# Edits to a nanobody designed against an archaeal putative zinc protease

The target was the putative ATP-dependent zinc protease domain-containing protein of a Candidatus Woesearchaeota archaeon.

Target sequence, possibly a single domain: MPSKLNVKKRDVIGIEMPVTIHGLKESKKVKAKIDTGASLSSIDMKLASEVGLSLGNKTKLVKQAHGNTLRPTARVKLTINGETMKTEFTLADRRHLKYKVLIGLNVLKKGGFLIDPLKK

Starting nanobody, numbered sequentially along the chain: DVQLVESGGGLVQAGGSLRVSCAASGRTSILLAMGWFRQAPGKEREFVAAIKLSSGSTYYADSVKGRFTISRDSAKNTVYLQMNSLKPEDTAVYYCAASETFTREGVGDTEEYDYWGQGTQVTVSS

Predicted complex (target, then binder):
């Protein structure tokens, strides 16, 4: 009996992944951090402006270890691991952080990804 | 926007074959996936088949694998569903759907499709 007979293969990604953000002005490819501790993905406000995302008036309460914040949101079209999706991102000031894009559970679930911390 | 128009539905005896078509018009260059869903009376709309437009990769519900084939023409604006070995349980309204996205995990989920046709009735008599 082959133990590798799968009912559904799930792609394996690393703890960092190239992601293309598609906006009205342009598309940009960035290295994103994969964060299973975040329910929603996040994008830097400057990057969002550069690609031309349509910023909504909606906000979401973001629960964090140091407290909750309200953040504006946008629906973002992105490509990760060869698959293209639209889903909600919070906007945050990430100008001085290493990663301008944080990939949370909402993207990970849409892609059905498994995470291998050893994968680059 | 994108408009989808199905055609080719009808009445067919069990064991027979039928081909339904879906013509897309409008801003079709934004589409990444097209597919078919069906809804029988009293049931939820269910996934039948889909095609990833960039690669031609096809996806099928288990209930139709080996009997149904999704395809598209070289112009990329029309998709077809060839339905062979039809059974009475295949009786349903068949809906064409299209999406500006594609993921393998979401290919069978109605909420992942942005555009829908009006549907075409397929009736399989015993």
């Amino acid at each position: 009996m082959p133990s590798k007979l799968n009912v559904k293969k799930r792609d394996v990604i690393g703890i960092e992944m190239p992601v293309t953000i598609h906006g009205l002005k342009e598309s940009k490819k960035v290295k994103a951090k994969i964060d299973t501790g975040a329910s929603l993905s996040s994008i830097d406000m400057k990057l969002a402006s550069e690609v031309g995302l349509s910023l909504g008036n909606k906000t979401k309460l973001v629960k964090q270890a140091h407290g909750n914040t309200l953040r504006p949101t946008a629906r973002v079209k992105l490509t990760i691991n060869g698959e293209t999706m639209k889903t909600e991102f919070t906007l945050a000031d990430r100008r001085h952080l290493k990663y301008k894009v944080l990939i949370g559970l909402n993207v990970l679930k849409k892609g059905g990804f498994l995470i291998d911390p050893l994968k680059k | 926007d994108v408009q989808l128009v199905e055609s080719g539905g009808g009445l067919v005896q069990a064991g027979g074959s039928l081909r339904v078509s879906c013509a897309a018009s409008g801003r079709t260059s934004i589409l990444l996936a097209m597919g078919w869903f069906r809804q029988a009376p009293g049931k939820e709309r269910e996934f039948v088949a889909a095609i990833k437009l960039s690669s031609g990769s096809t996806y099928y519900a288990d209930s139709v694998k080996g009997r149904f084939t999704i395809s598209r023409d070289s112009a990329k604006n029309t998709v077809y569903l060839q339905m062979n070995s039809l059974k009475p349980e295949d009786t349903a309204v068949y809906y064409c759907a299209a999406s500006e996205t594609f993921t393998r995990e979401g290919v069978g989920d109605t909420e992942e499709y942005d555009y829908w046709g009006q549907g075409t009735q397929v009736t399989v008599s015993s």

Nothing was measured experimentally; all structures and effects on binding were computed predictions.

## Mutant 1

Two binder edits, K to R at position 52 and G to T at position 106, were examined together and predicted to enhance binding. In CDR2, K52 had only grazed target G82, whereas R52 hydrogen-bonded to its backbone. In CDR3, position 106 remained in marginal contact with target K110. The new bond suggested a role for arginine, although this pair did not separate the edits. Both entered the reference.

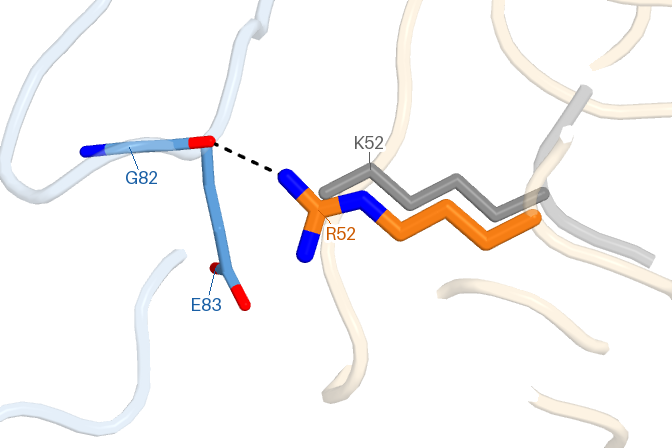
K to R at position 52 is shown with target G82 and E83, with the old side chain gray, the new one orange and target residues blue. Each close-up shows one of several predicted models, with close polar atoms joined by dashes; the description keeps to bonds found in a majority of the models.

## Mutant 2

F to L at position 102 was read as a large loss in predicted affinity. F102 in CDR3 had formed a backbone-to-backbone hydrogen bond with target T84, but the mutant could not be placed reliably. Leucine has the same backbone, so that bond alone did not explain the loss. The reference was kept.

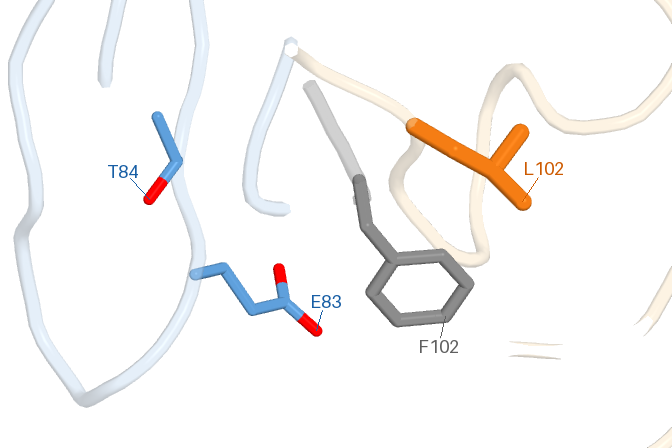
F to L at position 102 is overlaid on the reference pose beside target E83 and T84.

## Mutant 3

The mutant with T to L at position 103 was expected to bind far less avidly than the reference. T103 had rested against target E83 and M85, and no dependable complex emerged with leucine. The site may suit a small, partly polar side chain better than a bulkier hydrocarbon. Threonine stayed.

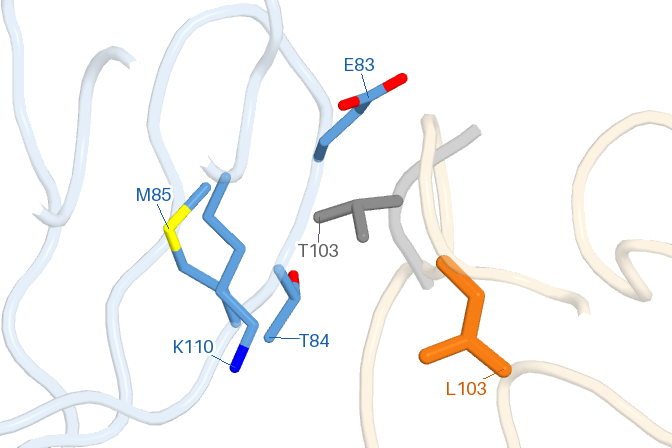
T to L at position 103 is overlaid on the reference pose beside target E83, T84, M85 and K110.

## Mutant 4

E to D at position 100 was a predicted gain for binding. Both acids formed salt bridges from CDR3 to the target strand residues K77 and K86. Aspartate, one methylene shorter, may have held its charge near these lysines with less flexibility to lose on binding. D100 was carried forward.

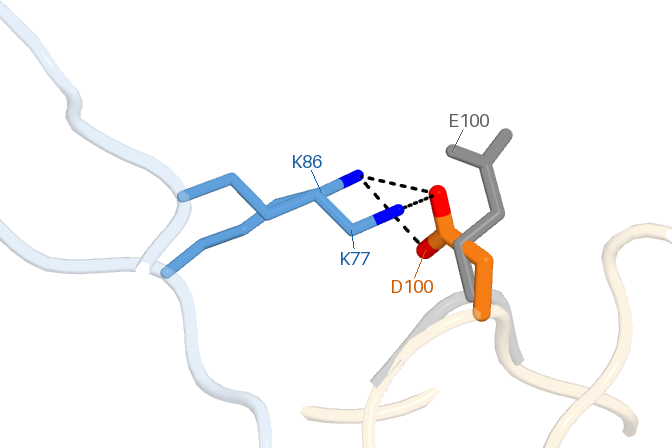
E to D at position 100 is shown with target K77 and K86.

## Mutant 5

Binding was modelled for F to I at position 102, which hurt it severely. The mutant's placement was uncertain, leaving the backbone bond to target T84 unconfirmed. Isoleucine, like leucine, is nonpolar but lacks a ring, suggesting that hydrophobicity alone was insufficient. The edit was dropped.

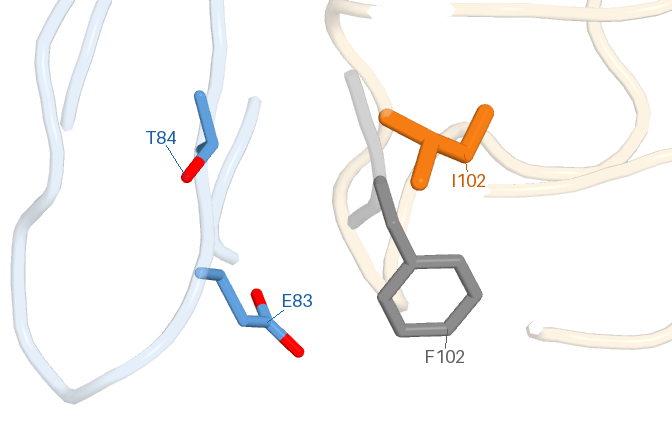
F to I at position 102 is superimposed on the reference pose near target E83 and T84.

## Mutant 6

When T to K at position 103 was examined, the prediction was greatly reduced binding. Threonine's packing against target E83 and M85 gave way to an uncertain arrangement. Although lysine could in principle pair with E83, its length may have suited the site poorly. The reference stood.

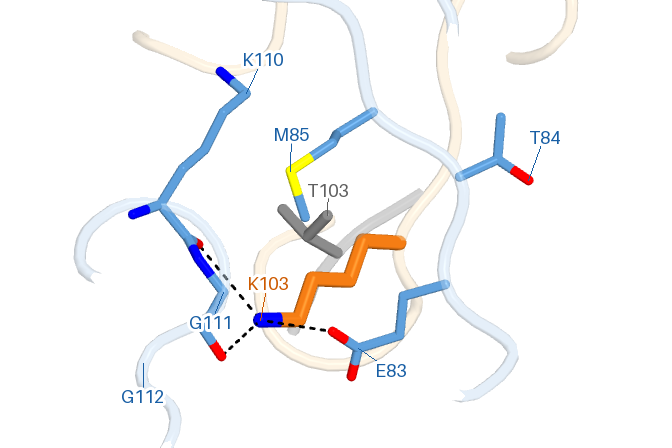
T to K at position 103 is shown with target E83, T84, M85 and K110.

## Mutant 7

D to Y at position 100 with E to D at position 112 was read as a steep loss in predicted affinity. Binder D100 had paired with target K77 and K86, and binder E112 with target K110. The mutant had no reliable binding geometry. Removing one charge, shortening the reach of the other, or both could have been responsible. Neither edit was kept.

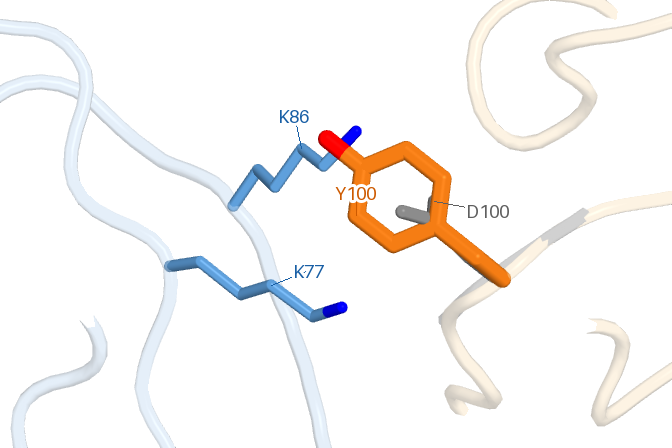
D to Y at position 100 is overlaid on the reference pose beside target K77 and K86.

## Mutant 8

The mutant with T to Q at position 103 was expected to bind much more weakly than the reference. No trustworthy contacts replaced those with target E83 and M85. Glutamine is neutral and polar like threonine but longer, so polarity alone appeared insufficient. T103 was retained.

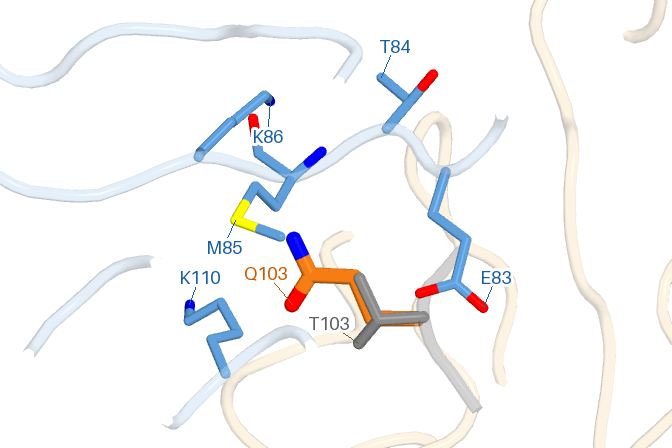
T to Q at position 103 is superimposed on the reference pose near target E83, T84, M85 and K110.

## Mutant 9

F to I at position 102 with R to L at position 104 was a large predicted loss for binding. In the reference, F102 bonded to the backbone of target T84, while R104 formed salt bridges with target D11 and E83 and a backbone hydrogen bond to E83. The mutant could not be positioned with confidence and was set aside. Because I102 alone had been damaging, the share due to L104 was unclear.

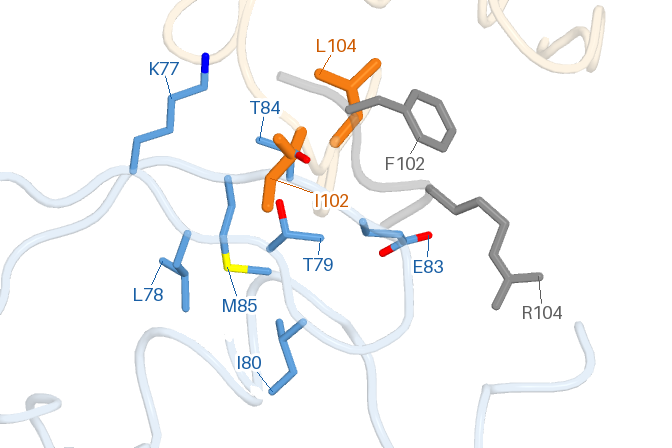
R to L at position 104 and F to I at position 102 are overlaid on the reference pose near target K77 to I80 and E83 to M85.

## Mutant 10

Binding was computed for T to D at position 103 with D to E at position 114, which together hurt it greatly. Neither the packing of T103 against target E83 and M85 nor the salt bridge from D114 to target K86 had a reliable counterpart. An acid near E83 might have been repelled, but the edits were not separated. Both were discarded.

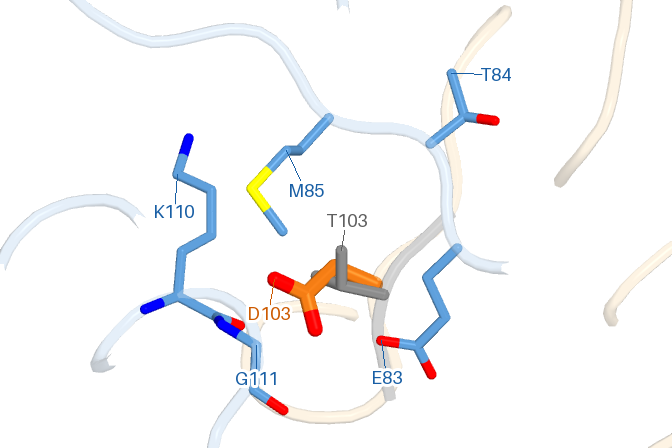
T to D at position 103 is overlaid on the reference pose beside target E83, T84, M85 and K110.

## Mutant 11

L to F at position 32 and T to Y at position 106 were examined together and predicted to reduce binding sharply. L32 in CDR1 had lain against target T84, and T106 against target K110. The mutant complex was poorly defined. Either aromatic ring might have crowded its site, and neither was adopted.

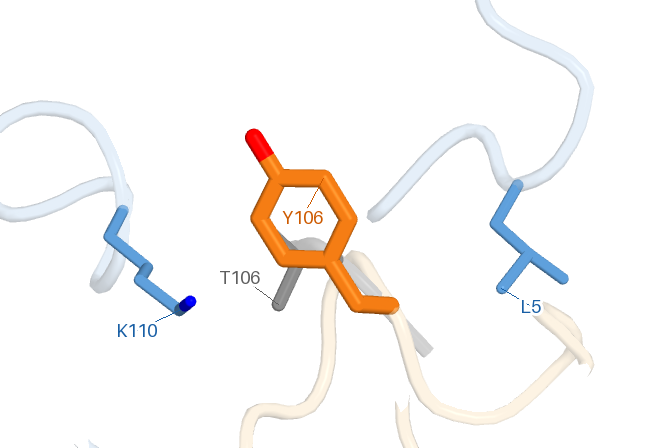
T to Y at position 106 is shown with target L5 and K110.

## Mutant 12

F to Y at position 102 was read as a major loss in predicted affinity. The ring was preserved, yet the backbone pairing with target T84 could no longer be established. Together with the leucine and isoleucine results, this suggested a need for a ring without a polar hydroxyl. F102 remained.

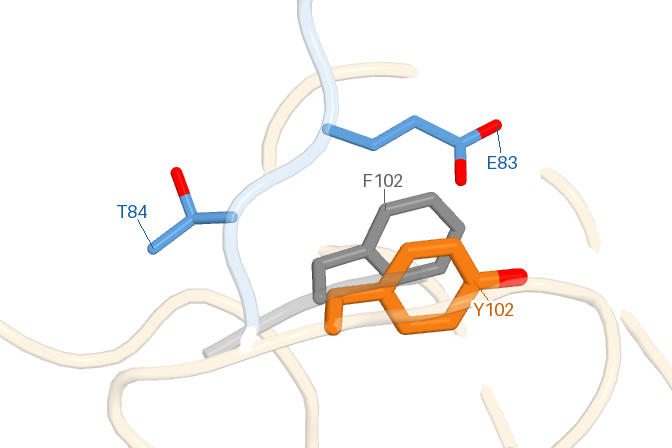
F to Y at position 102 is shown with target E83 and T84.

## Mutant 13

The mutant with R to L at position 104 alone was expected to bind far less tightly than the reference. Leucine cannot reproduce arginine's salt bridges with target D11 and E83, and no convincing complex was obtained. A long, positive side chain therefore appeared important beside these acids. Arginine was kept.

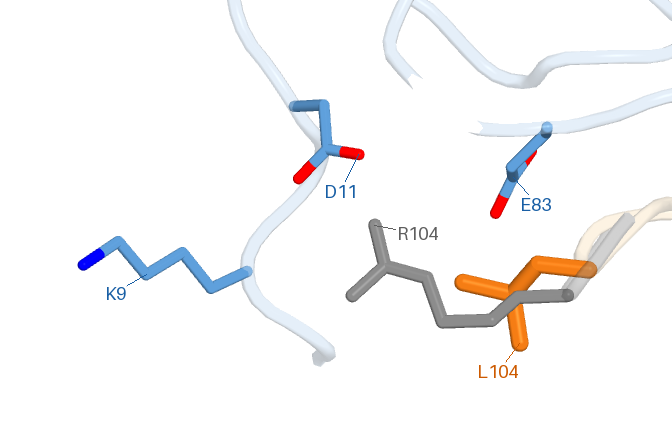
R to L at position 104 is superimposed on the reference pose near target K9, D11 and E83.

## Mutant 14

D to Y at position 100 with T to D at position 106 was a heavy predicted loss for binding. The charge facing target K77 and K86 was removed, the threonine touching target K110 was replaced, and the new contacts were indeterminate. Both Y100 mutants fared badly, which implicated the lost acid, although each carried a second edit. The reference was unchanged.

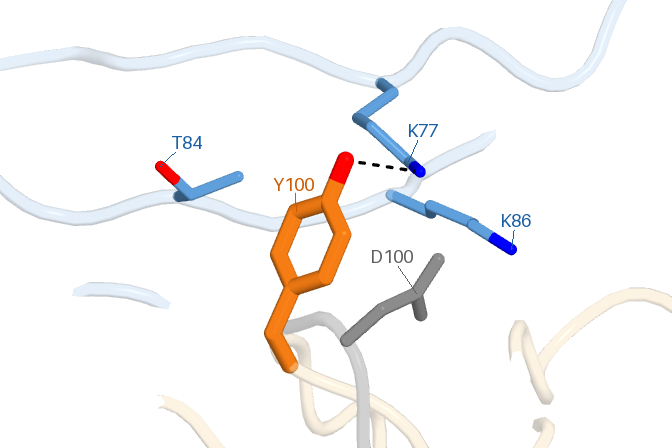
D to Y at position 100 is shown with target K77, T84 and K86.

## Mutant 15

Binding was modelled for Y to F at position 59 with T to G at position 103, which together hurt it severely. Y59 in CDR2 had made no persistent target contact, whereas T103 had touched target E83 and M85. The mutant's orientation was unresolved. Loss of the threonine side chain was the likelier cause, though it was not isolated. Neither edit was retained.

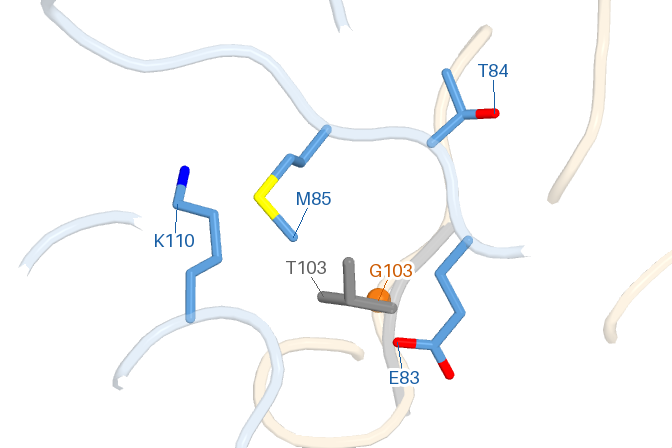
T to G at position 103 is overlaid on the reference pose beside target E83, T84, M85 and K110.

## Mutant 16

S to D at position 55 and E to Y at position 105 were examined together and predicted to enhance binding. Position 55 in CDR2 made no lasting target contact before or after. In CDR3, E105 had leaned on target K110 and G112, whereas Y105 lay against target G111 and G112. Glycines leave backbone exposed, which may suit a flat ring, but a contribution from D55 could not be excluded. Both edits joined the reference.

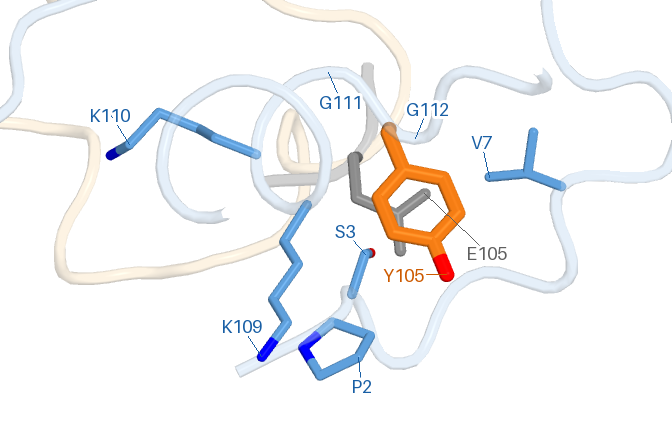
E to Y at position 105 is shown with target P2, S3, V7 and K109 to G112.

## Mutant 17

R to P at position 52 was read as a loss in predicted affinity. Proline, which cannot donate a hydrogen bond, lost the link to the backbone of target G82 and made no stable contact. Elsewhere, binder R104 exchanged a hydrogen bond to the backbone of target K9 for packing and a salt bridge with target E83, apparently without compensating. R52 stayed.

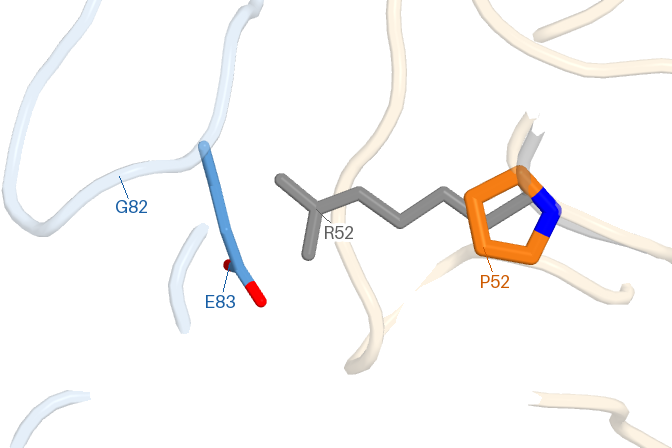
R to P at position 52 is shown with target G82 and E83.

## Mutant 18

The mutant with R to K at position 52 was expected to bind less avidly than the reference. Lysine kept the charge but only brushed target G82, without arginine's hydrogen bond. This reversion isolated position 52 and suggested that the reach and geometry of the guanidinium group mattered beyond its charge. The reference was kept.

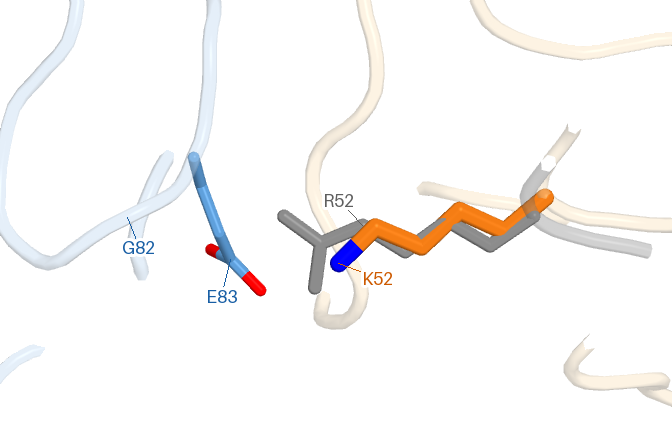
R to K at position 52 is shown with target G82 and E83.

## Final design and target preferences

Mutant 16 was the best overall and was predicted to bind far better than the starting nanobody. Its new residues were R52, D55, D100, Y105 and T106.

Final sequence: DVQLVESGGGLVQAGGSLRVSCAASGRTSILLAMGWFRQAPGKEREFVAAIRLSDGSTYYADSVKGRFTISRDSAKNTVYLQMNSLKPEDTAVYYCAASDTFTRYTVGDTEEYDYWGQGTQVTVSS

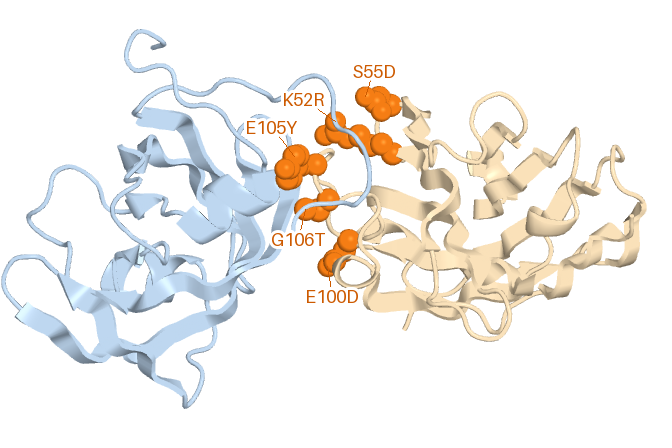
The final complex is shown with the target pale blue, the binder pale orange and side chains that differ from the start as orange spheres.

The predictions favored a CDR3 lying along target strand residues E83 to K86, with phenylalanine at binder position 102 and a compact threonine at 103. They also favored complementary charges on either side: a short acid at 100 facing target K77 and K86, and arginine at 104 near target D11 and E83. Arginine was preferred at binder position 52, where it reached the backbone of target G82. Binder Y105, against target G111 and G112, was favored only as part of a pair of edits. Binder L32 and T101 added packing, while E112 and D114 paired with target K110 and K86, respectively, although none of these four binder positions was tested alone.

The predictions disfavored every replacement tried at binder positions 102 to 104, even conservative ones, and lysine or proline at 52. They also disfavored the paired edits that removed the acid at 100 or placed aromatic rings at both 32 and 106.